Nanobody replacements against a TIGR03792 family protein

The target is a TIGR03792 family protein from Eubacteriales: MELKHINKLEKPIAVEEIRVMVSPDWVDRWVELDDEVWTSRLKVSEGFLGKEIWISRDVPGEINVVIYWADYDIWQSHDKSGWCIELDQQMEQRMEGHLLSMEFKFKKNQNFKCYEMSNL

The starting nanobody, numbered sequentially along its chain: QVQLVESGGGLVQAGGSLRLSCGASGTIDSVLIMGWYRQASGKQRELVASITIGGSTIYADSVKGRFTISRDNAKNTVYLQMNSLKPEDTAVYYCKALVRQGSINEFYWGQGTQVTVSS

Backbone model:
Amino acid sequence: MELKHINKLEKPIAVEEIRVMVSPDWVDRWVELDDEVWTSRLKVSEGFLGKEIWISRDVPGEINVVIYWADYDIWQSHDKSGWCIELDQQMEQRMEGHLLSMEFKFKKNQNFKCYEMSNL
Amino acid sequence: QVQLVESGGGLVQAGGSLRLSCGASGTIDSVLIMGWYRQASGKQRELVASITIGGSTIYADSVKGRFTISRDNAKNTVYLQMNSLKPEDTAVYYCKALVRQGSINEFYWGQGTQVTVSS
């Protein structure tokens, strides 16, 4: 079957999804710090494809982060190398006690077959 | 389900030394970051030092060169060696840890230990 509008990605990808809880009045500060500390480093990392940040309208202080990786094992190699934990350490310091928790919602040992199309 | 227990606080004269310890126990997959905060009377709690599971450290400017953080990953224990103590180091010192439990990383606090530095 031929698809005319949506595109099948050539290779399966991994998806990292994190629910972050911060003090509600620190959400905007968290976004600014996350860009400076995390996004700046992620964008030059092997296998990084993209990142989205979703601010909850229903739960004050809830932030959902979605990161797209070219491959699960490449993503895991970054985590195991220790630089991700060092960035967590920097975020903890700069959030001054207002970073409360990080829950990894999709810790699956797999790549997903994906289709996409965007008018963003 | 995680407990942090501090020890090693006390009264010491200026110029003296103390060594703080904090052990993490409970349902723990790993302890990703361990650290020490302090709170002097009437002031906000501030970071003193932290160390990652891989050994990377951060220190407050006020303690650099005088305090050394270290950890024993096998015991999930963090240490703070405090040398050349000053009266302004007087505070309650709190252990803090980022703990991985399954799919969640969560911060835990100890109950604190008093450090008093007399002139």
């Amino acid at each position: 079957m031929e698809l005319k509008h949506i595109n099948k990605l050539e290779k399966p990808i991994a998806v990292e999804e994190i629910r972050v809880m911060v003090s509600p009045d620190w959400v905007d500060r968290w976004v600014e710090l996350d860009d400076e500390v995390w996004t700046s480093r992620l964008k030059v990392s092997e296998g990084f494809l993209g990142k989205e940040i979703w601010i909850s309208r229903d739960v004050p202080g809830e932030i959902n982060v979605v990161i797209y990786w070219a491959d699960y094992d490449i993503w895991q190699s970054h985590d195991k190398s220790g630089w991700c934990i060092e960035l967590d350490q920097q975020m903890e310091q700069r959030m001054e006690g207002h970073l409360l928790s990080m829950e990894f919602k999709f810790k699956k040992n797999q790549n997903f077959k994906c289709y996409e199309m965007s008018n963003l | 389900q995680v407990q942090l227990v501090e020890s090693g606080g006390g009264l010491v004269q200026a110029g003296g030394s103390l060594r703080l310890s904090c052990g993490a126990s409970g349902t723990i997959d790993s302890v990703l970051i361990m650290g020490w905060y302090r709170q002097a009377s009437g002031k906000q709690r501030e970071l003193v030092a932290s160390i990652t599971i891989g050994g990377s450290t951060i220190y407050a400017d006020s303690v650099k060169g005088r305090f050394t953080i270290s950890r024993d990953n096998a015991k999930n224990t963090v240490y703070l060696q405090m040398n050349s103590l000053k009266p302004e180091d007087t505070a309650v010192y709190y252990c803090k840890a980022l703990v991985r439990q399954g799919s969640i990383n969560e911060f835990y606090w100890g109950q604190g230990t008093q450090v008093t530095v007399s002139s």

All structures and binding effects here are computed predictions rather than measurements.

The binder's T52, in CDR2, rests against I85 and Q89 on a target helix. Is T52→S a neutral change for binding?

Result: No, it is predicted to be detrimental. Serine only grazes those two residues, which suggests that threonine's methyl group supplies useful packing.

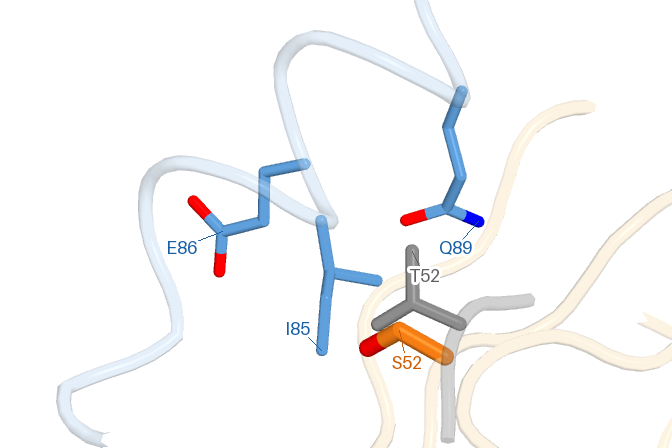
T52→S beside target I85, E86 and Q89, with the old side chain gray, the new one orange and target residues blue. The close-ups each come from a single predicted structure, whose polar contacts are dashed; the text counts only contacts that most of the models share.

Valine has much the same shape as T52, which meets target I85 and Q89. Is the T52→V design a stronger or weaker binder than the running best?

Result: A weaker one, by prediction, and it cannot be placed reliably on the target. Valine lacks threonine's hydroxyl, so that group may matter too.

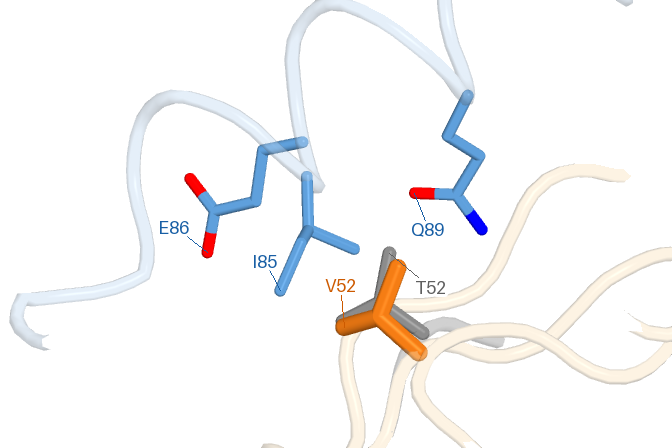
T52→V beside target I85, E86 and Q89.

In CDR1, the binder's I33 lies against target I85, D88 and Q89. Does I33→N do anything to binding?

Result: Yes, it weakens predicted binding. Asparagine hydrogen-bonds to target Q89 and E92, but the binder shifts and its S50 loses its bonds to Q89. The new polar contacts apparently do not repay what is displaced.

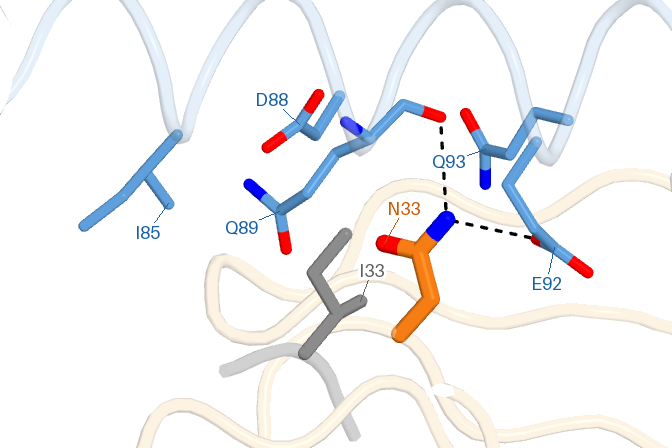
I33→N with target I85, D88, Q89, E92 and Q93.

The binder's S50, in CDR2, hydrogen-bonds to target Q89 through both backbone and side chain. Is S50→A neutral?

Result: No, it is predicted to be highly detrimental. No dependable binding position emerges. Alanine has no hydroxyl, so losing the side-chain bond to Q89 is the likely cause.

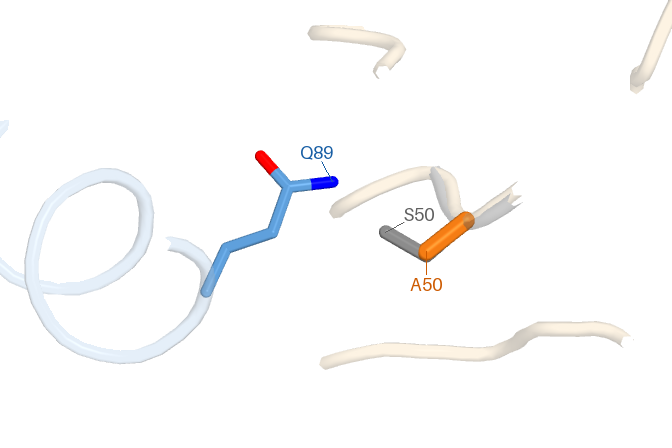
S50→A near target Q89, with the variant laid onto the earlier design's pose.

Back at the binder's T52, next to target I85 and Q89, does T52→I make a stronger or weaker binder than the running best?

Result: A much weaker one in the prediction, with no trustworthy placement. Isoleucine drops the hydroxyl and adds bulk. Taken with serine and valine, this suggests the site suits both threonine's size and its polarity.

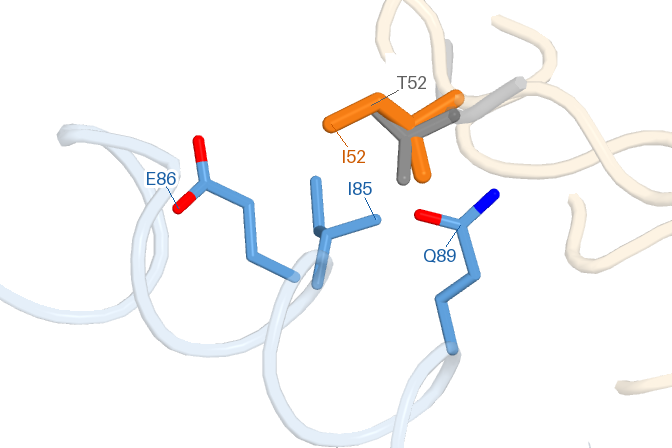
T52→I beside target I85, E86 and Q89.

In CDR3, the binder's S103 pairs backbone to backbone with F104 on a target strand. Does S103→N affect binding at all?

Result: Yes, it strengthens predicted binding, and this design becomes the running best. Asparagine keeps the pairing and adds a side-chain hydrogen bond to the backbone of F104, probably because its amide reaches farther than serine's hydroxyl.

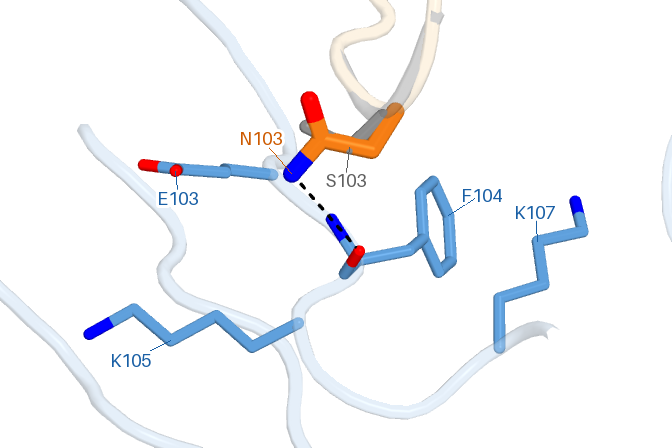
S103→N with target E103, F104, K105 and K107.

The binder's S56, in CDR2, touches and hydrogen-bonds to target E86, while its backbone bonds to Q89. Is S56→T a neutral replacement?

Result: No, it is predicted to be beneficial, and it joins S103→N in the running best. The contacts stay the same, so they do not explain the gain. Threonine's branched side chain may steady the loop while preserving the hydroxyl.

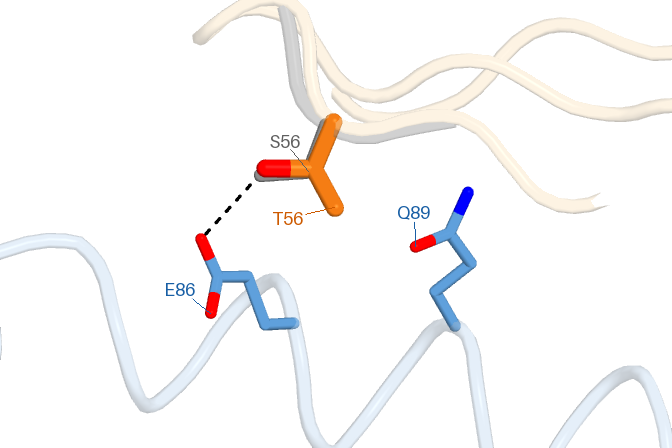
S56→T beside target E86 and Q89.

The binder's N103 now holds the backbone of target F104 through both its own backbone and its amide. Which describes the N103→D design, stronger or weaker than the running best?

Result: Far weaker, as modelled. Aspartate only brushes target Y72, F104 and F106. The binder moves, gaining a salt bridge from its R100 to target D79 but losing packing elsewhere. Aspartate's side chain cannot donate a hydrogen bond as the amide does, which may be the trouble.

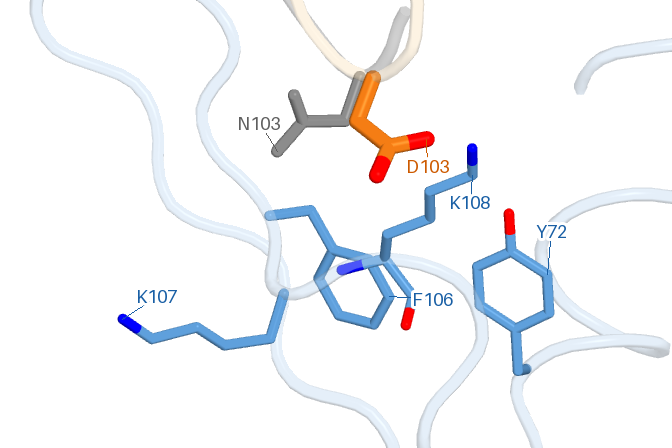
N103→D with target Y72, F106, K107 and K108, the old binder laid onto the new pose.

The binder's F107, in CDR3, nestles against target E92, L99 and L100 and pairs with the backbone of L100. Does F107→I change binding?

Result: Yes, it greatly weakens predicted binding. Isoleucine contacts target S101 instead, and the binder's E106 loses its contact there. A short, branched side chain probably cannot span helix and strand as the ring does.

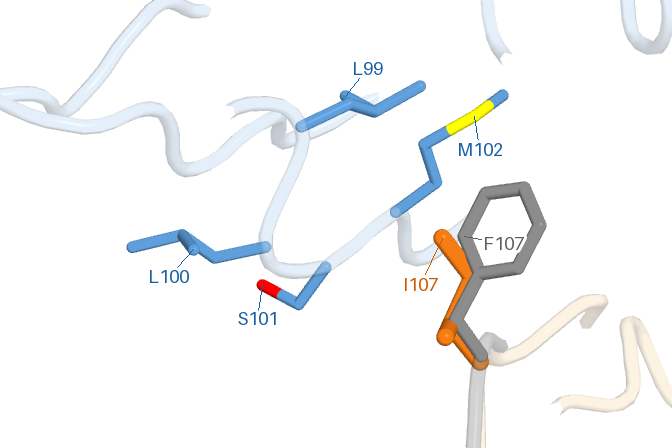
F107→I with target L99, L100, S101 and M102, the old binder laid onto the new pose.

Also in CDR3, the binder's L98 makes a hydrophobic contact with target M102. Is L98→W neutral for binding?

Result: No, it is computed to be detrimental. Tryptophan reaches both S101 and M102 on the target, but the binder's K96 and E106 lose packing and its F107 loses the backbone bond to target L100. The large ring seems to crowd its neighbours.

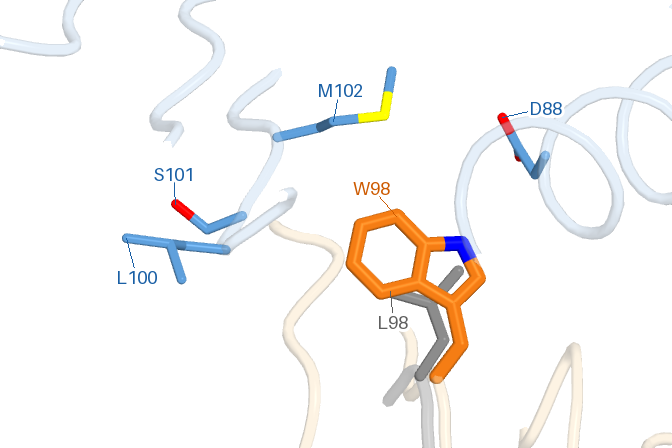
L98→W with target D88, L100, S101 and M102.

The binder's T57, in CDR2, has only a glancing contact with target Q89. Is the T57→I design stronger or weaker than the running best?

Result: Neither; it is predicted to bind about equally, and the replacement is not kept. Isoleucine also just skims Q89, so this side chain probably contributes little.

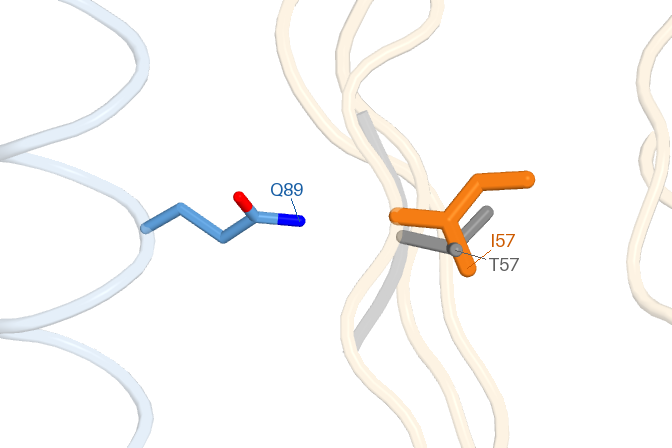
T57→I near target Q89.

Methionine offers a flexible alternative to the binder's F107 ring, which sits against target E92, L99 and L100. Does F107→M do anything to binding?

Result: Yes, modelled binding weakens. Methionine touches target L99 and S101, and its backbone pairs with M102 in place of L100. The binder's N105 takes over the pairing with target F104, and its Y37 loses a hydrogen bond to target E92. The ring may help keep CDR3 aligned along the strand.

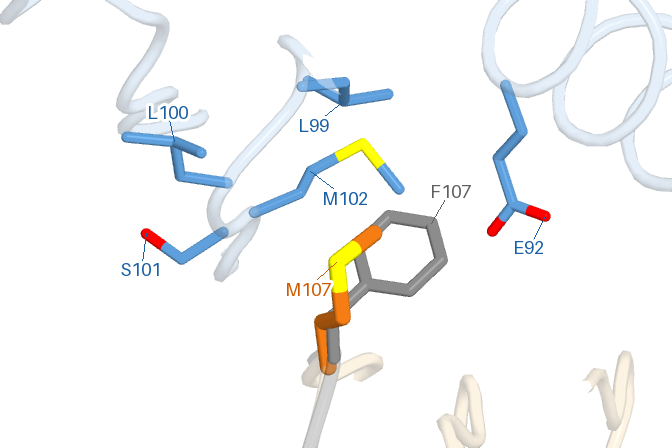
F107→M with target E92, L99, L100, S101 and M102, the old binder laid onto the new pose.

The binder's N105, in CDR3, pairs with the backbone of target M102 and leans on the strand around F104. Is N105→S a neutral change?

Result: No, it is expected to be detrimental. Serine hardly reaches either residue, and the backbone bond is gone. Asparagine's packing may be what holds the main chain close enough to pair.

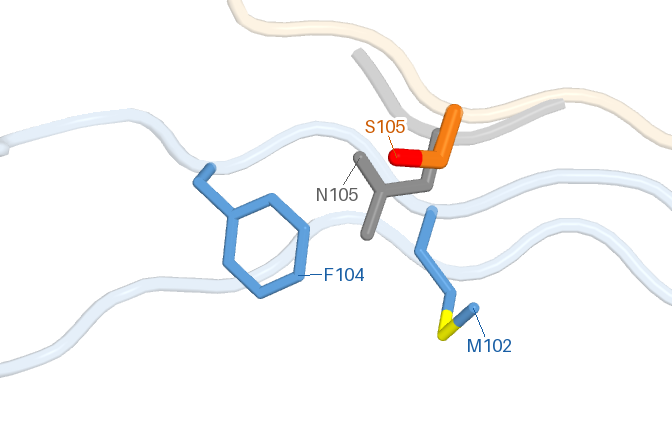
N105→S beside target M102 and F104.

L98→K puts a charge where the binder's leucine meets target M102. Is this design stronger or weaker than the running best?

Result: Much weaker, by prediction. Lysine forms a salt bridge with target D88, but the binder shifts and its N103 loses its bonds to target F104. As with tryptophan, a new contact seems to come at the expense of strand pairing.

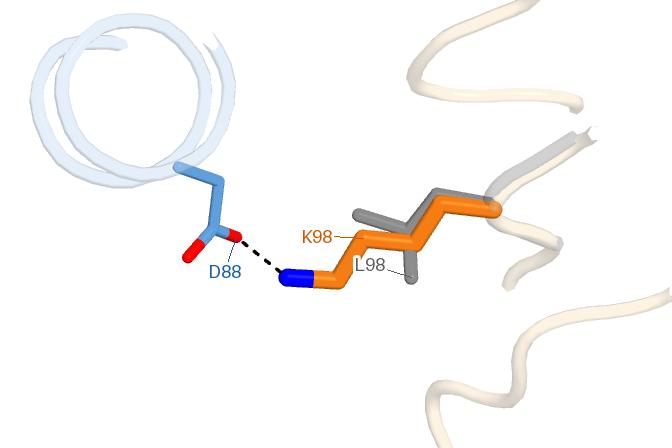
L98→K near target D88, the old binder laid onto the new pose.

The binder's E106, in CDR3, rests on target S101. Does reversing its charge with E106→R affect binding?

Result: Yes, it strengthens predicted binding and is carried into the running best. Arginine rests on S101 too, with no new salt bridge to account for the gain. One possibility is that a positive charge better suits a site rich in acidic residues.

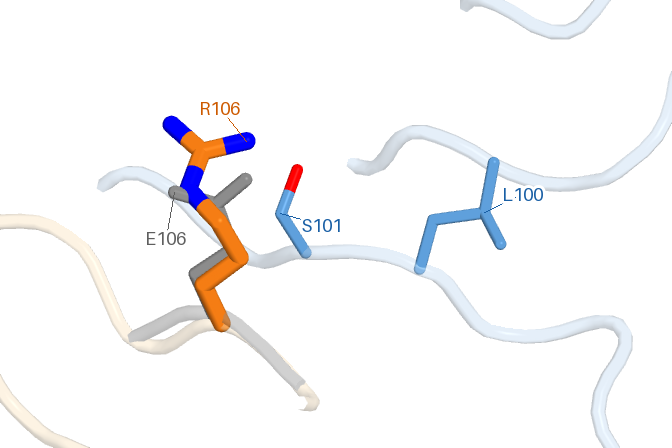
E106→R beside target L100 and S101.

The binder's N103 still grips target F104 with backbone and side-chain hydrogen bonds. Is N103→W neutral?

Result: No, it is predicted to be detrimental. Tryptophan keeps the backbone pairing and lies against target K107, but the side-chain bond disappears and the binder's N105 no longer packs against F104. The added surface apparently does not compensate.

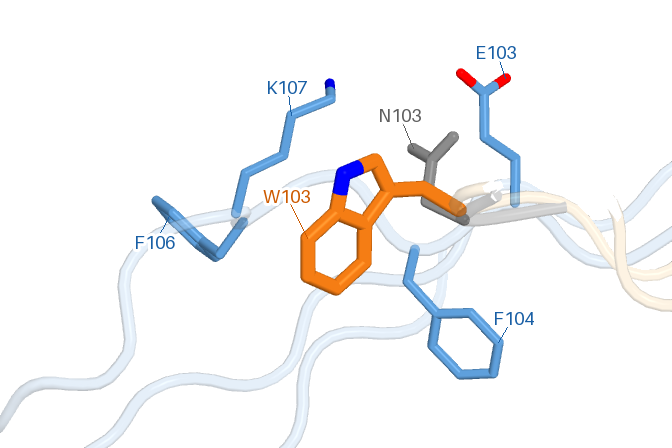
N103→W with target E103, F104, F106 and K107.

N103→R swaps the same binder amide, bonded to target F104, for a long, positive side chain. Is the design stronger or weaker than the running best?

Result: Far weaker, as computed. The backbone pairing survives and the binder's Y37 gains packing against target E92, but the side-chain bond is lost. That loss probably contributes, though the contacts do not explain why the drop is so large.

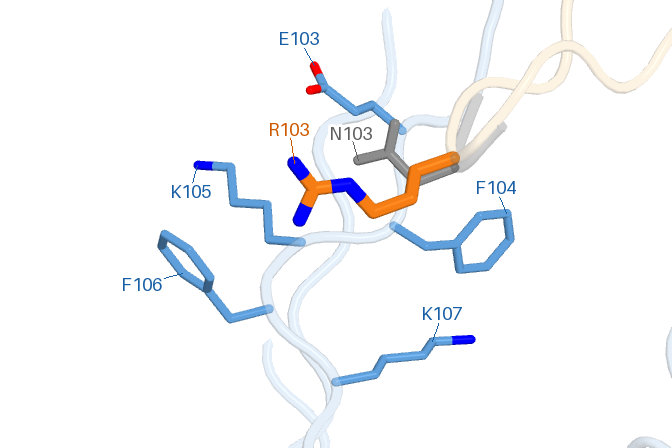
N103→R with target E103, F104, K105, F106 and K107.

The best design overall is S56→T/S103→N/E106→R. It is predicted to bind far better than the starting nanobody, and its interface is modelled with confidence.

Its sequence: QVQLVESGGGLVQAGGSLRLSCGASGTIDSVLIMGWYRQASGKQRELVASITIGGTTIYADSVKGRFTISRDNAKNTVYLQMNSLKPEDTAVYYCKALVRQGNINRFYWGQGTQVTVSS

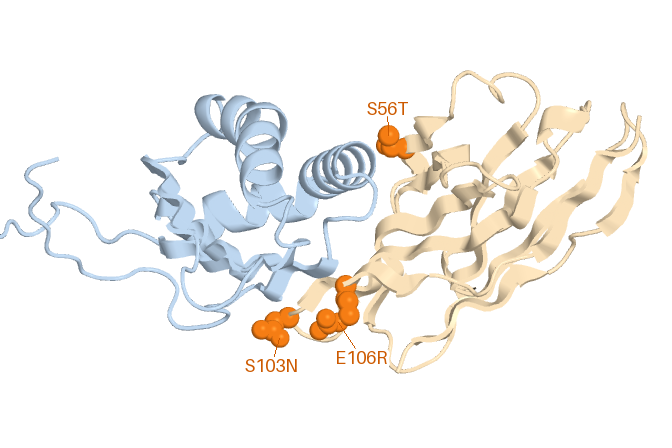
The whole final complex, with the target pale blue, the binder pale orange and the side chains of S56→T/S103→N/E106→R as orange spheres.

The predictions favor a binder that holds the target's helix and neighbouring strand together. Around target I85, E86 and Q89 on the helix, they favor a hydrophobic I33 and small hydroxyl-bearing side chains in CDR2: serine at 50 and threonine at 52 and 56. Binder position 57 accepts either threonine or isoleucine. The binder's Y37 and K96 engage target E92, and its L47 and I58 cover target Q93, though no replacement tests these four.

Along the strand, the predictions favor backbone pairing of binder N103, N105 and F107 with target F104, M102 and L100, respectively. The preferred binder side chains are asparagine at 103 and 105, an aromatic ring at 107, a moderately sized hydrophobic leucine at 98, and arginine over glutamate at 106. They argue against removing the hydroxyl at 50 or 52, making 33 polar, shortening 105, or putting charge or great bulk at 98 or 103. A new contact appears to be worth little here if it disturbs the existing hydrogen bonds to the helix or strand.